# Substitutions in a minibinder against RsfS

The target was the bacterial ribosomal silencing factor RsfS.

Target sequence: MAFRRGICLGETPQEAARLAGTLALSKKAQDVVVLDLRKLSPLVDFFVIATGGSDIQVRAIADAIVDGLGERGVTAWHVEGYRYGRWVLLDYVDFVVHIFRSDARGFYALERLWGDAAREEIV

Starting binder sequence: SNAEKLFAGLMMGSLMLPLMARKGLVTREEFEEAMKEMSEGIKKLPPESAEQLREFHKRVREEFEASQ

The two are predicted to dock like this:
């Protein structure tokens, strides 16, 4: 039933990607979406895309995701761009989190590049 | 802008290349060619974006070498 003793193992990549989106919202990220790439790419199953208004907020969103997923035993393989806070990339192998500063505009290009992907907004 | 589109493309290439290497989909020759092409693109970027990608490329190479 309720399990407070430890982290539940066996999160699917889709469940972990959705949780990353929810964690981004806890730091008031904007335009949070999950793209399902499984029909389009053999390399990665999901992208999680979120936007922060400043480099400070982008880093806070990244921290929330890393910490929250880490509590579930889900550890990032690589973190890129954290120092700059313009486009932070959290590589979880089966899914990748992209956190953009709002003025970077890379969000539009990335989402359009994968425009055929099934898209889920996280609210 | 064209610079933002170039940056996004190079970030995507830098993400995908080590993923491909982990799955055994890239030879050393293909890897070096891709890295060379991306390095030429980096020269066209504003300094901050170029620096970010150069830092990323160090890890991309480390990941490739580890996959060999």
């Amino acid at each position: 039933m309720a399990f407070r003793r430890g982290i539940c193992l066996g999160e699917t990549p889709q469940e972990a990607a959705r949780l990353a989106g929810t964690l981004a919202l806890s730091k008031k990220a904007q335009d949070v979406v999950v793209l399902d790439l499984r029909k389009l790419s053999p390399l990665v199953d999901f992208f999680v895309i979120a936007t922060g208004g400043s480099d400070i907020q982008v880093r806070a969103i990244a921290d929330a995701i890393v910490d929250g997923l880490g509590e579930r035993g889900v550890t990032a393989w690589h973190v890129e761009g954290y120092r700059y806070g313009r486009w932070v990339l959290l590589d979880y192998v089966d899914f990748v989190v992209h956190i953009f500063r709002s003025d970077a505009r890379g969000f539009y290009a990335l989402e359009r590049l994968w425009g055929d992907a099934a898209r889920e907004e996280i609210v | 802008s064209n610079a933002e589109k170039l940056f996004a493309g190079l970030m995507m290439g830098s993400l995908m290349l080590p993923l491909m290497a982990r799955k055994g989909l890239v030879t050393r020759e293909e890897f070096e060619e891709a890295m060379k092409e991306m390095s030429e693109g980096i020269k066209k970027l504003p300094p901050e974006s170029a620096e970010q990608l150069r830092e990323f490329h160090k890890r991309v190479r480390e990941e490739f070498e580890a996959s060999q």

All structures and binding effects here are model predictions, and experiments might show otherwise.

## 1. Positions 59 and 63

The first round changed R to P at position 59 and E to D at position 63, in binder helix 3. R59 had formed a salt bridge with target E80, and E63 a hydrogen bond with target H78. The predicted effect on binding was strongly negative. No reliable pose emerged; proline's disruption of helices is a plausible cause, though it was not isolated.

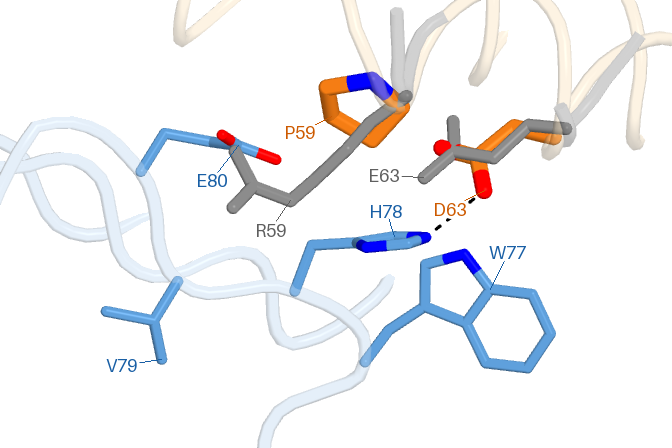
R59P and E63D near target W77, H78 and E80, with old side chains gray, new ones orange and target residues blue. The close-ups each come from a single predicted structure, whose polar contacts are dashed; the description keeps to bonds found in a majority of the models.

## 2. Position 12

M to F at position 12 replaced a helix 1 residue that lay against target L110. Predicted affinity worsened. The variant could not be placed confidently, perhaps because a rigid ring fits this site less readily than flexible methionine.

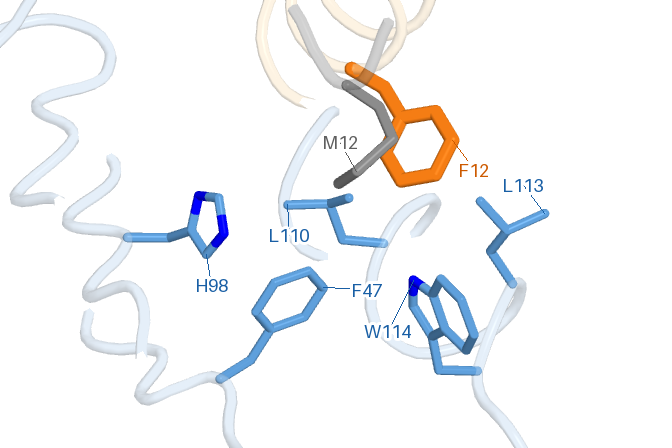
M12F near target F47, L110 and W114.

## 3. Positions 55 and 56

Helix 3 received E to T at position 55 and F to N at position 56. E55 had formed a salt bridge with target R83 and a hydrogen bond with Y84, while F56 covered target E80 and L89. The predicted outcome was a large loss of affinity. The pose was uncertain, and losing either the charge or the hydrophobic ring could have been responsible.

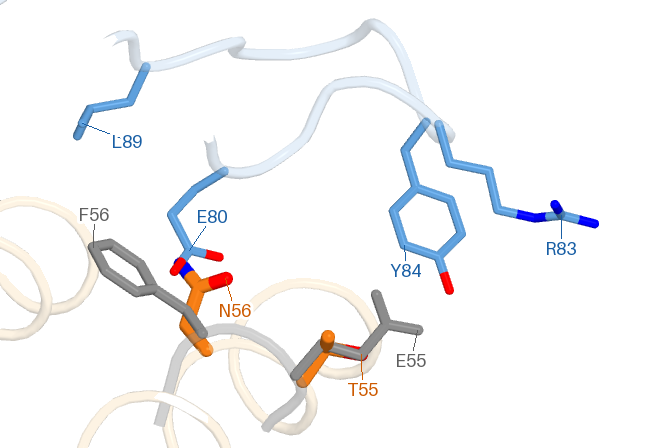
E55T and F56N near target E80, R83, Y84 and L89.

## 4. Position 20

M to I at position 20 altered a helix 1 contact with target L43. Taken on its own, it appeared to disfavor binding in the model. No dependable pose resulted, so hydrophobicity alone seemed insufficient; methionine's unbranched shape may matter.

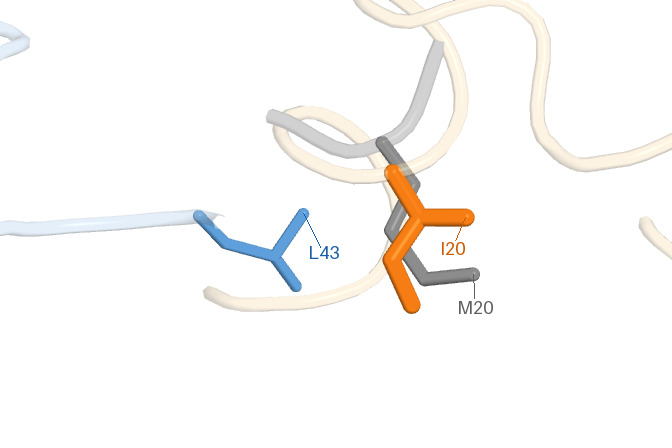
M20I beside target L43.

## 5. Positions 4 and 48

E to A at position 4 accompanied E to N at position 48. The glutamates had rested against target R105 and Y84, respectively. In predicted binding, the variant was impaired. Its placement was unresolved, and either shortened, uncharged side chain might have contributed.

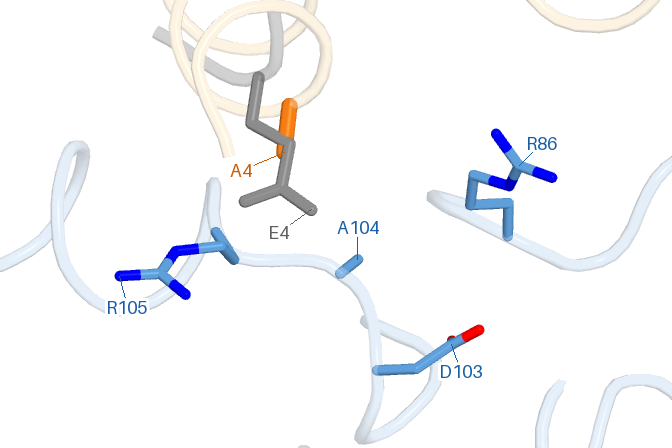
E4A near target R86 and R105.

## 6. Positions 4 and 16

Helix 1 received E to D at position 4 and M to F at position 16. E4 had touched target R105, and M16 target L43 and W114. The pair was predicted to strengthen binding, and the variant became the incumbent. D4 formed a salt bridge with target R86, while F16 kept methionine's partners and added V44 and F47. The ring plausibly filled this hydrophobic patch better, although either substitution could have helped.

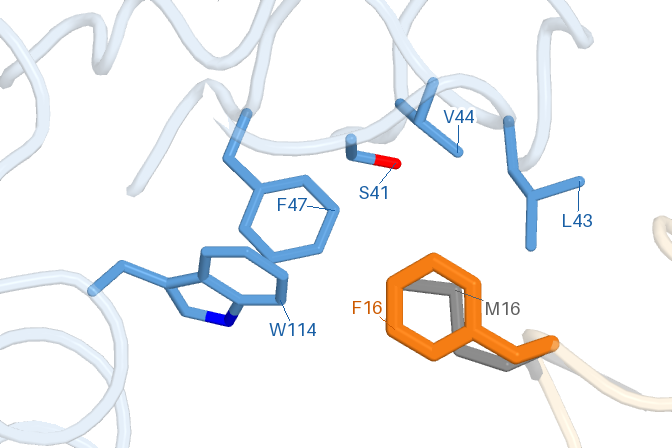
M16F among target L43, V44, F47 and W114.

## 7. Positions 20 and 48

M to R at position 20 and E to P at position 48 replaced residues adjoining target L43 and Y84, respectively. The computed effect on binding was sharply negative. No credible pose was found. A charge beside leucine or a proline constraining helix 3 could each have been costly.

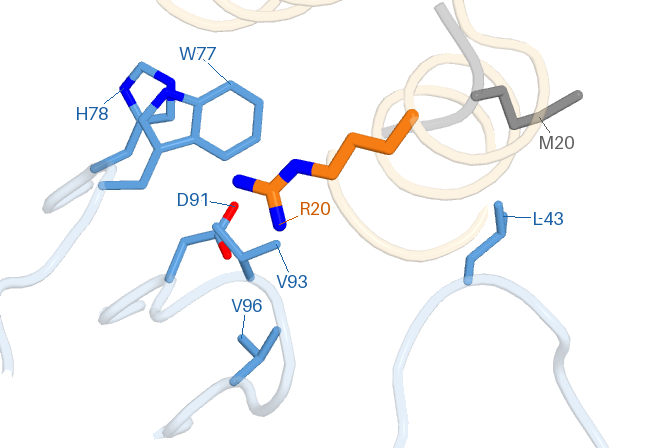
M20R laid onto the earlier design's pose, with target L43, W77 and D91.

## 8. Position 59

R to A at position 59 removed a side chain that lay along target H78 and E80 and paired with the latter's charge. Predicted affinity worsened greatly. A59 touched only H78, and binder E63 lost its hold on that histidine. Arginine thus seemed to supply a salt bridge and support neighboring contacts, which may also help explain round 1.

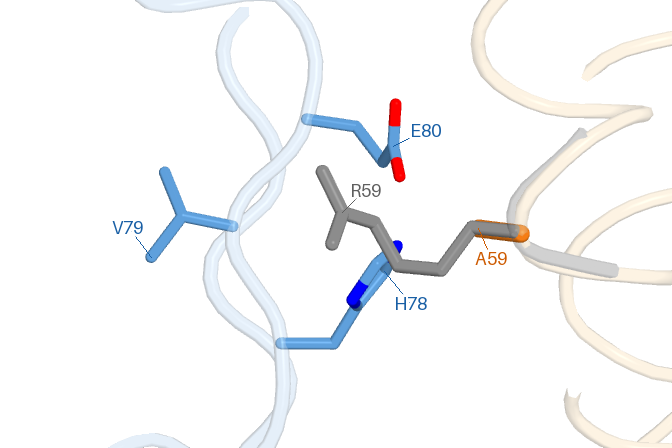
R59A near target H78 and E80.

## 9. Positions 4 and 12

D to L at position 4 was combined with M to Y at position 12. In the incumbent, D4 paired with target R86, and M12 nestled among target F47, W87 and L110. The prediction was a steep loss of affinity. Without a trustworthy pose, the cause remained open: an acid was gone, and position 12 again carried a possibly oversized ring.

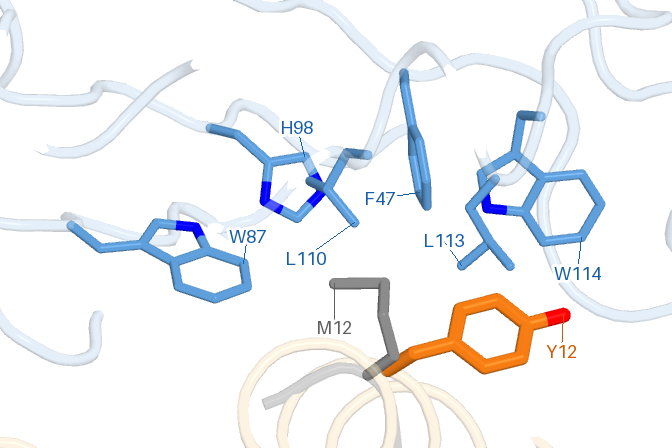
M12Y among target F47, W87 and L110.

## 10. Positions 4 and 63

D to E at position 4 came with E to D at position 63. D4 had paired with target R86, while E63 touched target W77 and hydrogen-bonded to H78. Taken together, they appeared to favor binding in the model, and both entered the incumbent alongside F16. The restored E4 formed a salt bridge with target R105, and D63 preserved its predecessor's contacts. Credit could not be divided, but tolerance of D63 pointed further toward proline as the difficulty in round 1.

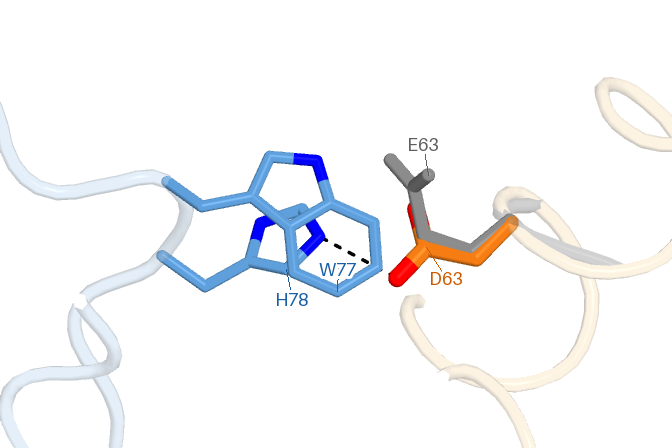
E63D beside target W77 and H78.

## 11. Positions 7 and 15

Helix 1 received F to T at position 7 and L to M at position 15. F7 had leaned on target W87, and L15 on target strand residues F47, L89 and V96. In computed binding, the variant was severely impaired. The pose was unreliable, possibly through loss of aromatic packing, of leucine's compact fit, or both.

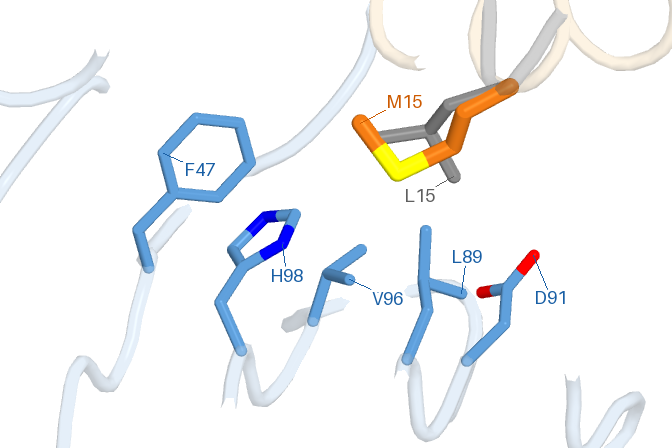
L15M among target F47, L89 and V96.

## 12. Positions 7 and 52

F to Q at position 7 was paired with Q to T at position 52. F7 had contacted target W87, while Q52, in helix 3, hydrogen-bonded to that residue's backbone and touched target G81 and Y84. The pair was predicted to weaken binding greatly. No convincing pose remained. Glutamine lacks the ring, and threonine may be too short to reach the backbone.

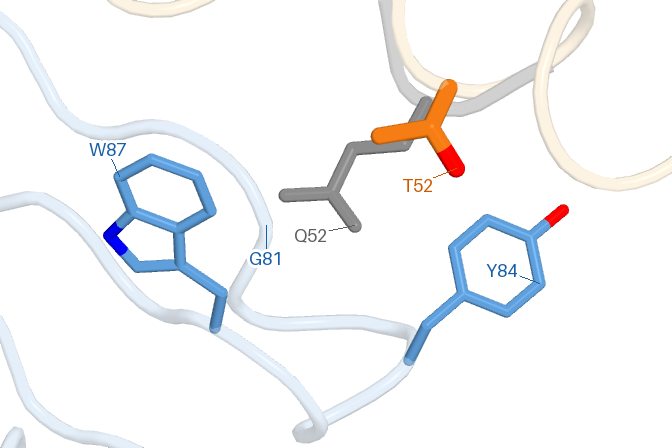
Q52T near target G81, Y84 and W87.

## 13. Positions 48 and 55

E to N at position 48 and E to G at position 55 replaced two contacts with target Y84, along with E55's salt bridge to target R83. The modelled effect on binding was strongly negative. The arrangement was uncertain; besides the lost acids, glycine may have loosened helix 3.

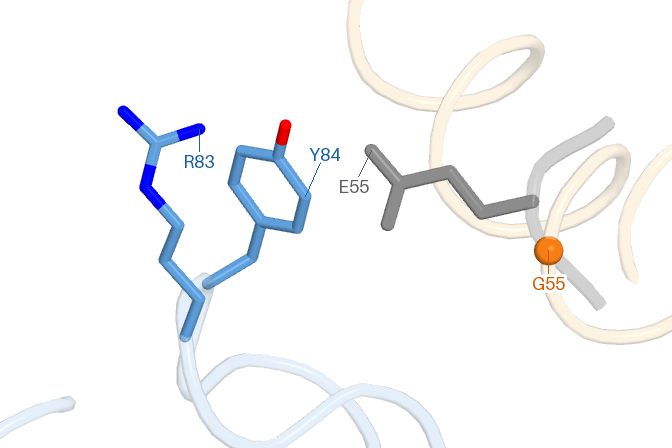
E55G beside target R83 and Y84.

## 14. Positions 4 and 7

E to F at position 4 accompanied F to Y at position 7. E4 had formed a salt bridge with target R105, and F7 lay against target W87. Predicted affinity fell sharply. No pose could be assigned with confidence, and either the missing charge or the added hydroxyl might have been at fault.

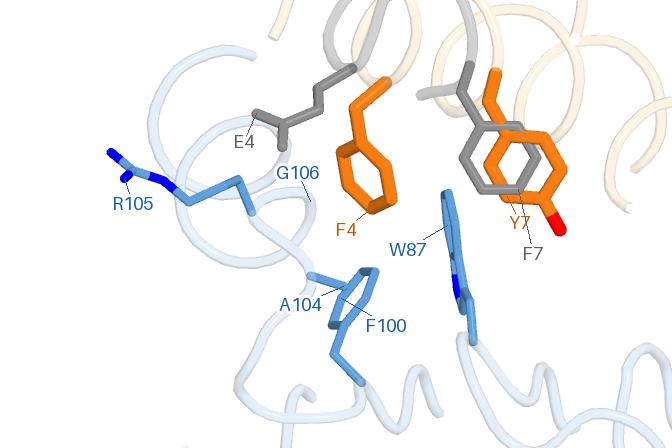
E4F and F7Y near target W87 and R105.

## 15. Position 55

E to N at position 55 altered only the acid engaging target R83 and Y84. The predicted outcome was a large loss of affinity. N55 scarcely grazed Y84, and binder E51 also lost its salt bridge to R83. A long acidic side chain seemed to organize this cluster, consistent with the threonine and glycine variants.

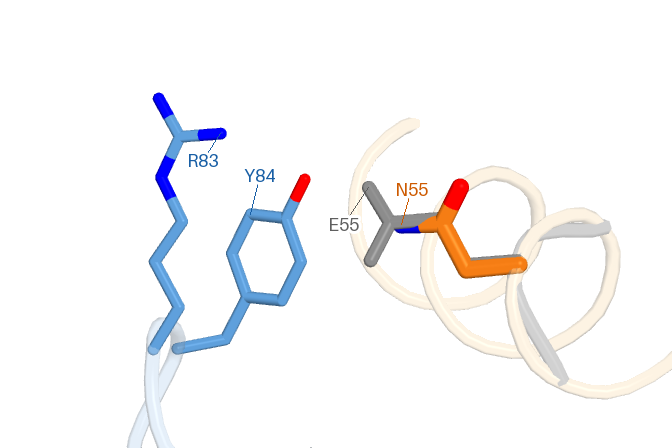
E55N beside target R83 and Y84.

## 16. Position 52

Q to L at position 52 replaced the amide bonded to the target's W87 backbone. Taken on its own, it appeared to disfavor binding strongly in the model. The variant had no secure pose. Leucine cannot make that hydrogen bond, which, together with the threonine variant, suggested a need for both polarity and reach.

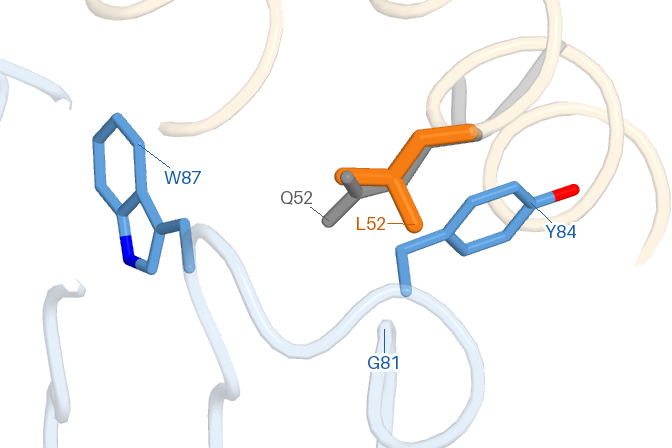
Q52L laid onto the earlier design's pose, with target G81, Y84 and W87.

## 17. Position 18

P to K at position 18 replaced a helix 1 residue that only brushed target W77. In predicted binding, the variant was greatly improved, and it became the incumbent. K18 formed a salt bridge with target D91 and both touched and hydrogen-bonded to H78. Elsewhere, binder F7 gained target R86, and binder L19 exchanged W77 for L43 and V44; binder A8 and F16 lost W87 and V44, respectively. Lysine probably helped by reaching unused polar partners, and removing proline may have regularized the helix.

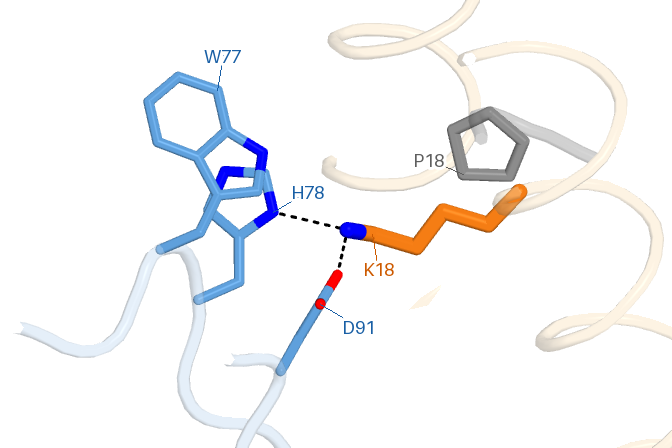
P18K near target W77, H78 and D91.

## 18. Position 1

S to N at position 1 altered the binder's terminal loop, at the fringe of target R105. It was predicted to leave binding essentially as it was, and the incumbent was retained. N1 was equally peripheral, which likely explained the indifference.

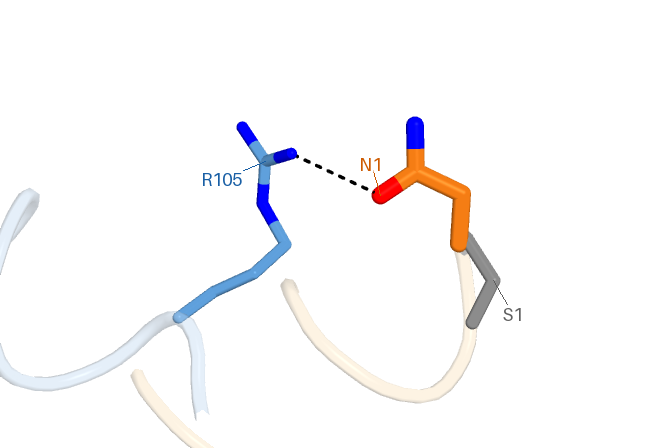
S1N beside target R105.

## 19. Positions 4 and 22

Helix 1 received E to D at position 4 and R to E at position 22. E4 had touched target R105, while R22 paired with target D91 and rested on V93. The predicted effect on binding was negative. D4 again paired with target R86, and E22 touched target W77 but brought its negative charge close to D91. Binder A8 regained target W87, while binder E62 lost a hydrogen bond to target H78. Repulsion at D91 was the likelier cause, since D4 had been accommodated in round 6.

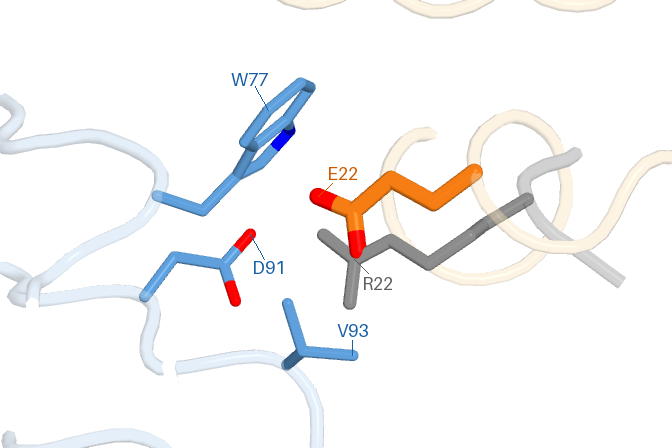
R22E near target W77, D91 and V93.

## The final design and the preferences of RsfS

The best design came from round 17. It carried M to F at position 16, P to K at position 18 and E to D at position 63, and its predicted binding far exceeded that of the starting design, with a confidently modelled interface.

Final binder sequence: SNAEKLFAGLMMGSLFLKLMARKGLVTREEFEEAMKEMSEGIKKLPPESAEQLREFHKRVREDFEASQ

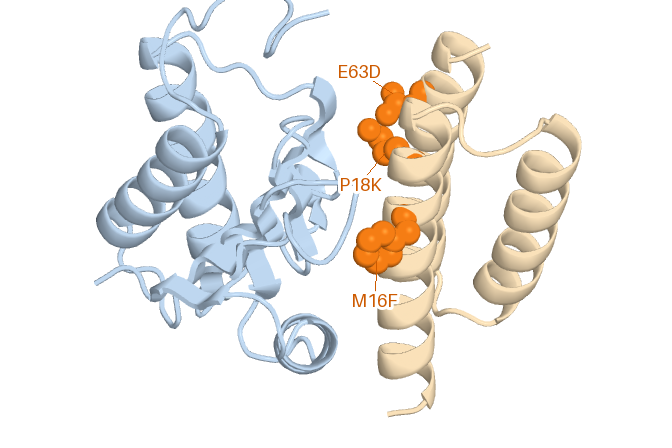
The final complex, with the target pale blue, the binder pale orange and side chains differing from the start as orange spheres.

On binder helix 1, the predictions favored hydrophobic side chains of particular shapes: methionine at positions 12 and 20 and, on evidence from paired substitutions, phenylalanine at 7 and 16 and leucine at 15. These covered target L43, F47, W87, L89, L110 and W114. Binder K18 and R22 supplied positive charge for target D91, while either acid served at position 4, near target R105 or R86.

On helix 3, the predictions favored long polar side chains: Q52 for the target's W87 backbone, E55 for its R83 and Y84, and R59 for its E80. Binder F56 covered target L89, though it was never tested alone. Aspartate suited position 63, where it finally hydrogen-bonded to target W77, despite lying near the like-charged D91.

The predictions argued against shortening or removing those polar groups, placing rings at position 12, putting an acid at position 22, or having proline or glycine in the contacting helices, although several of these cautions rested on paired substitutions.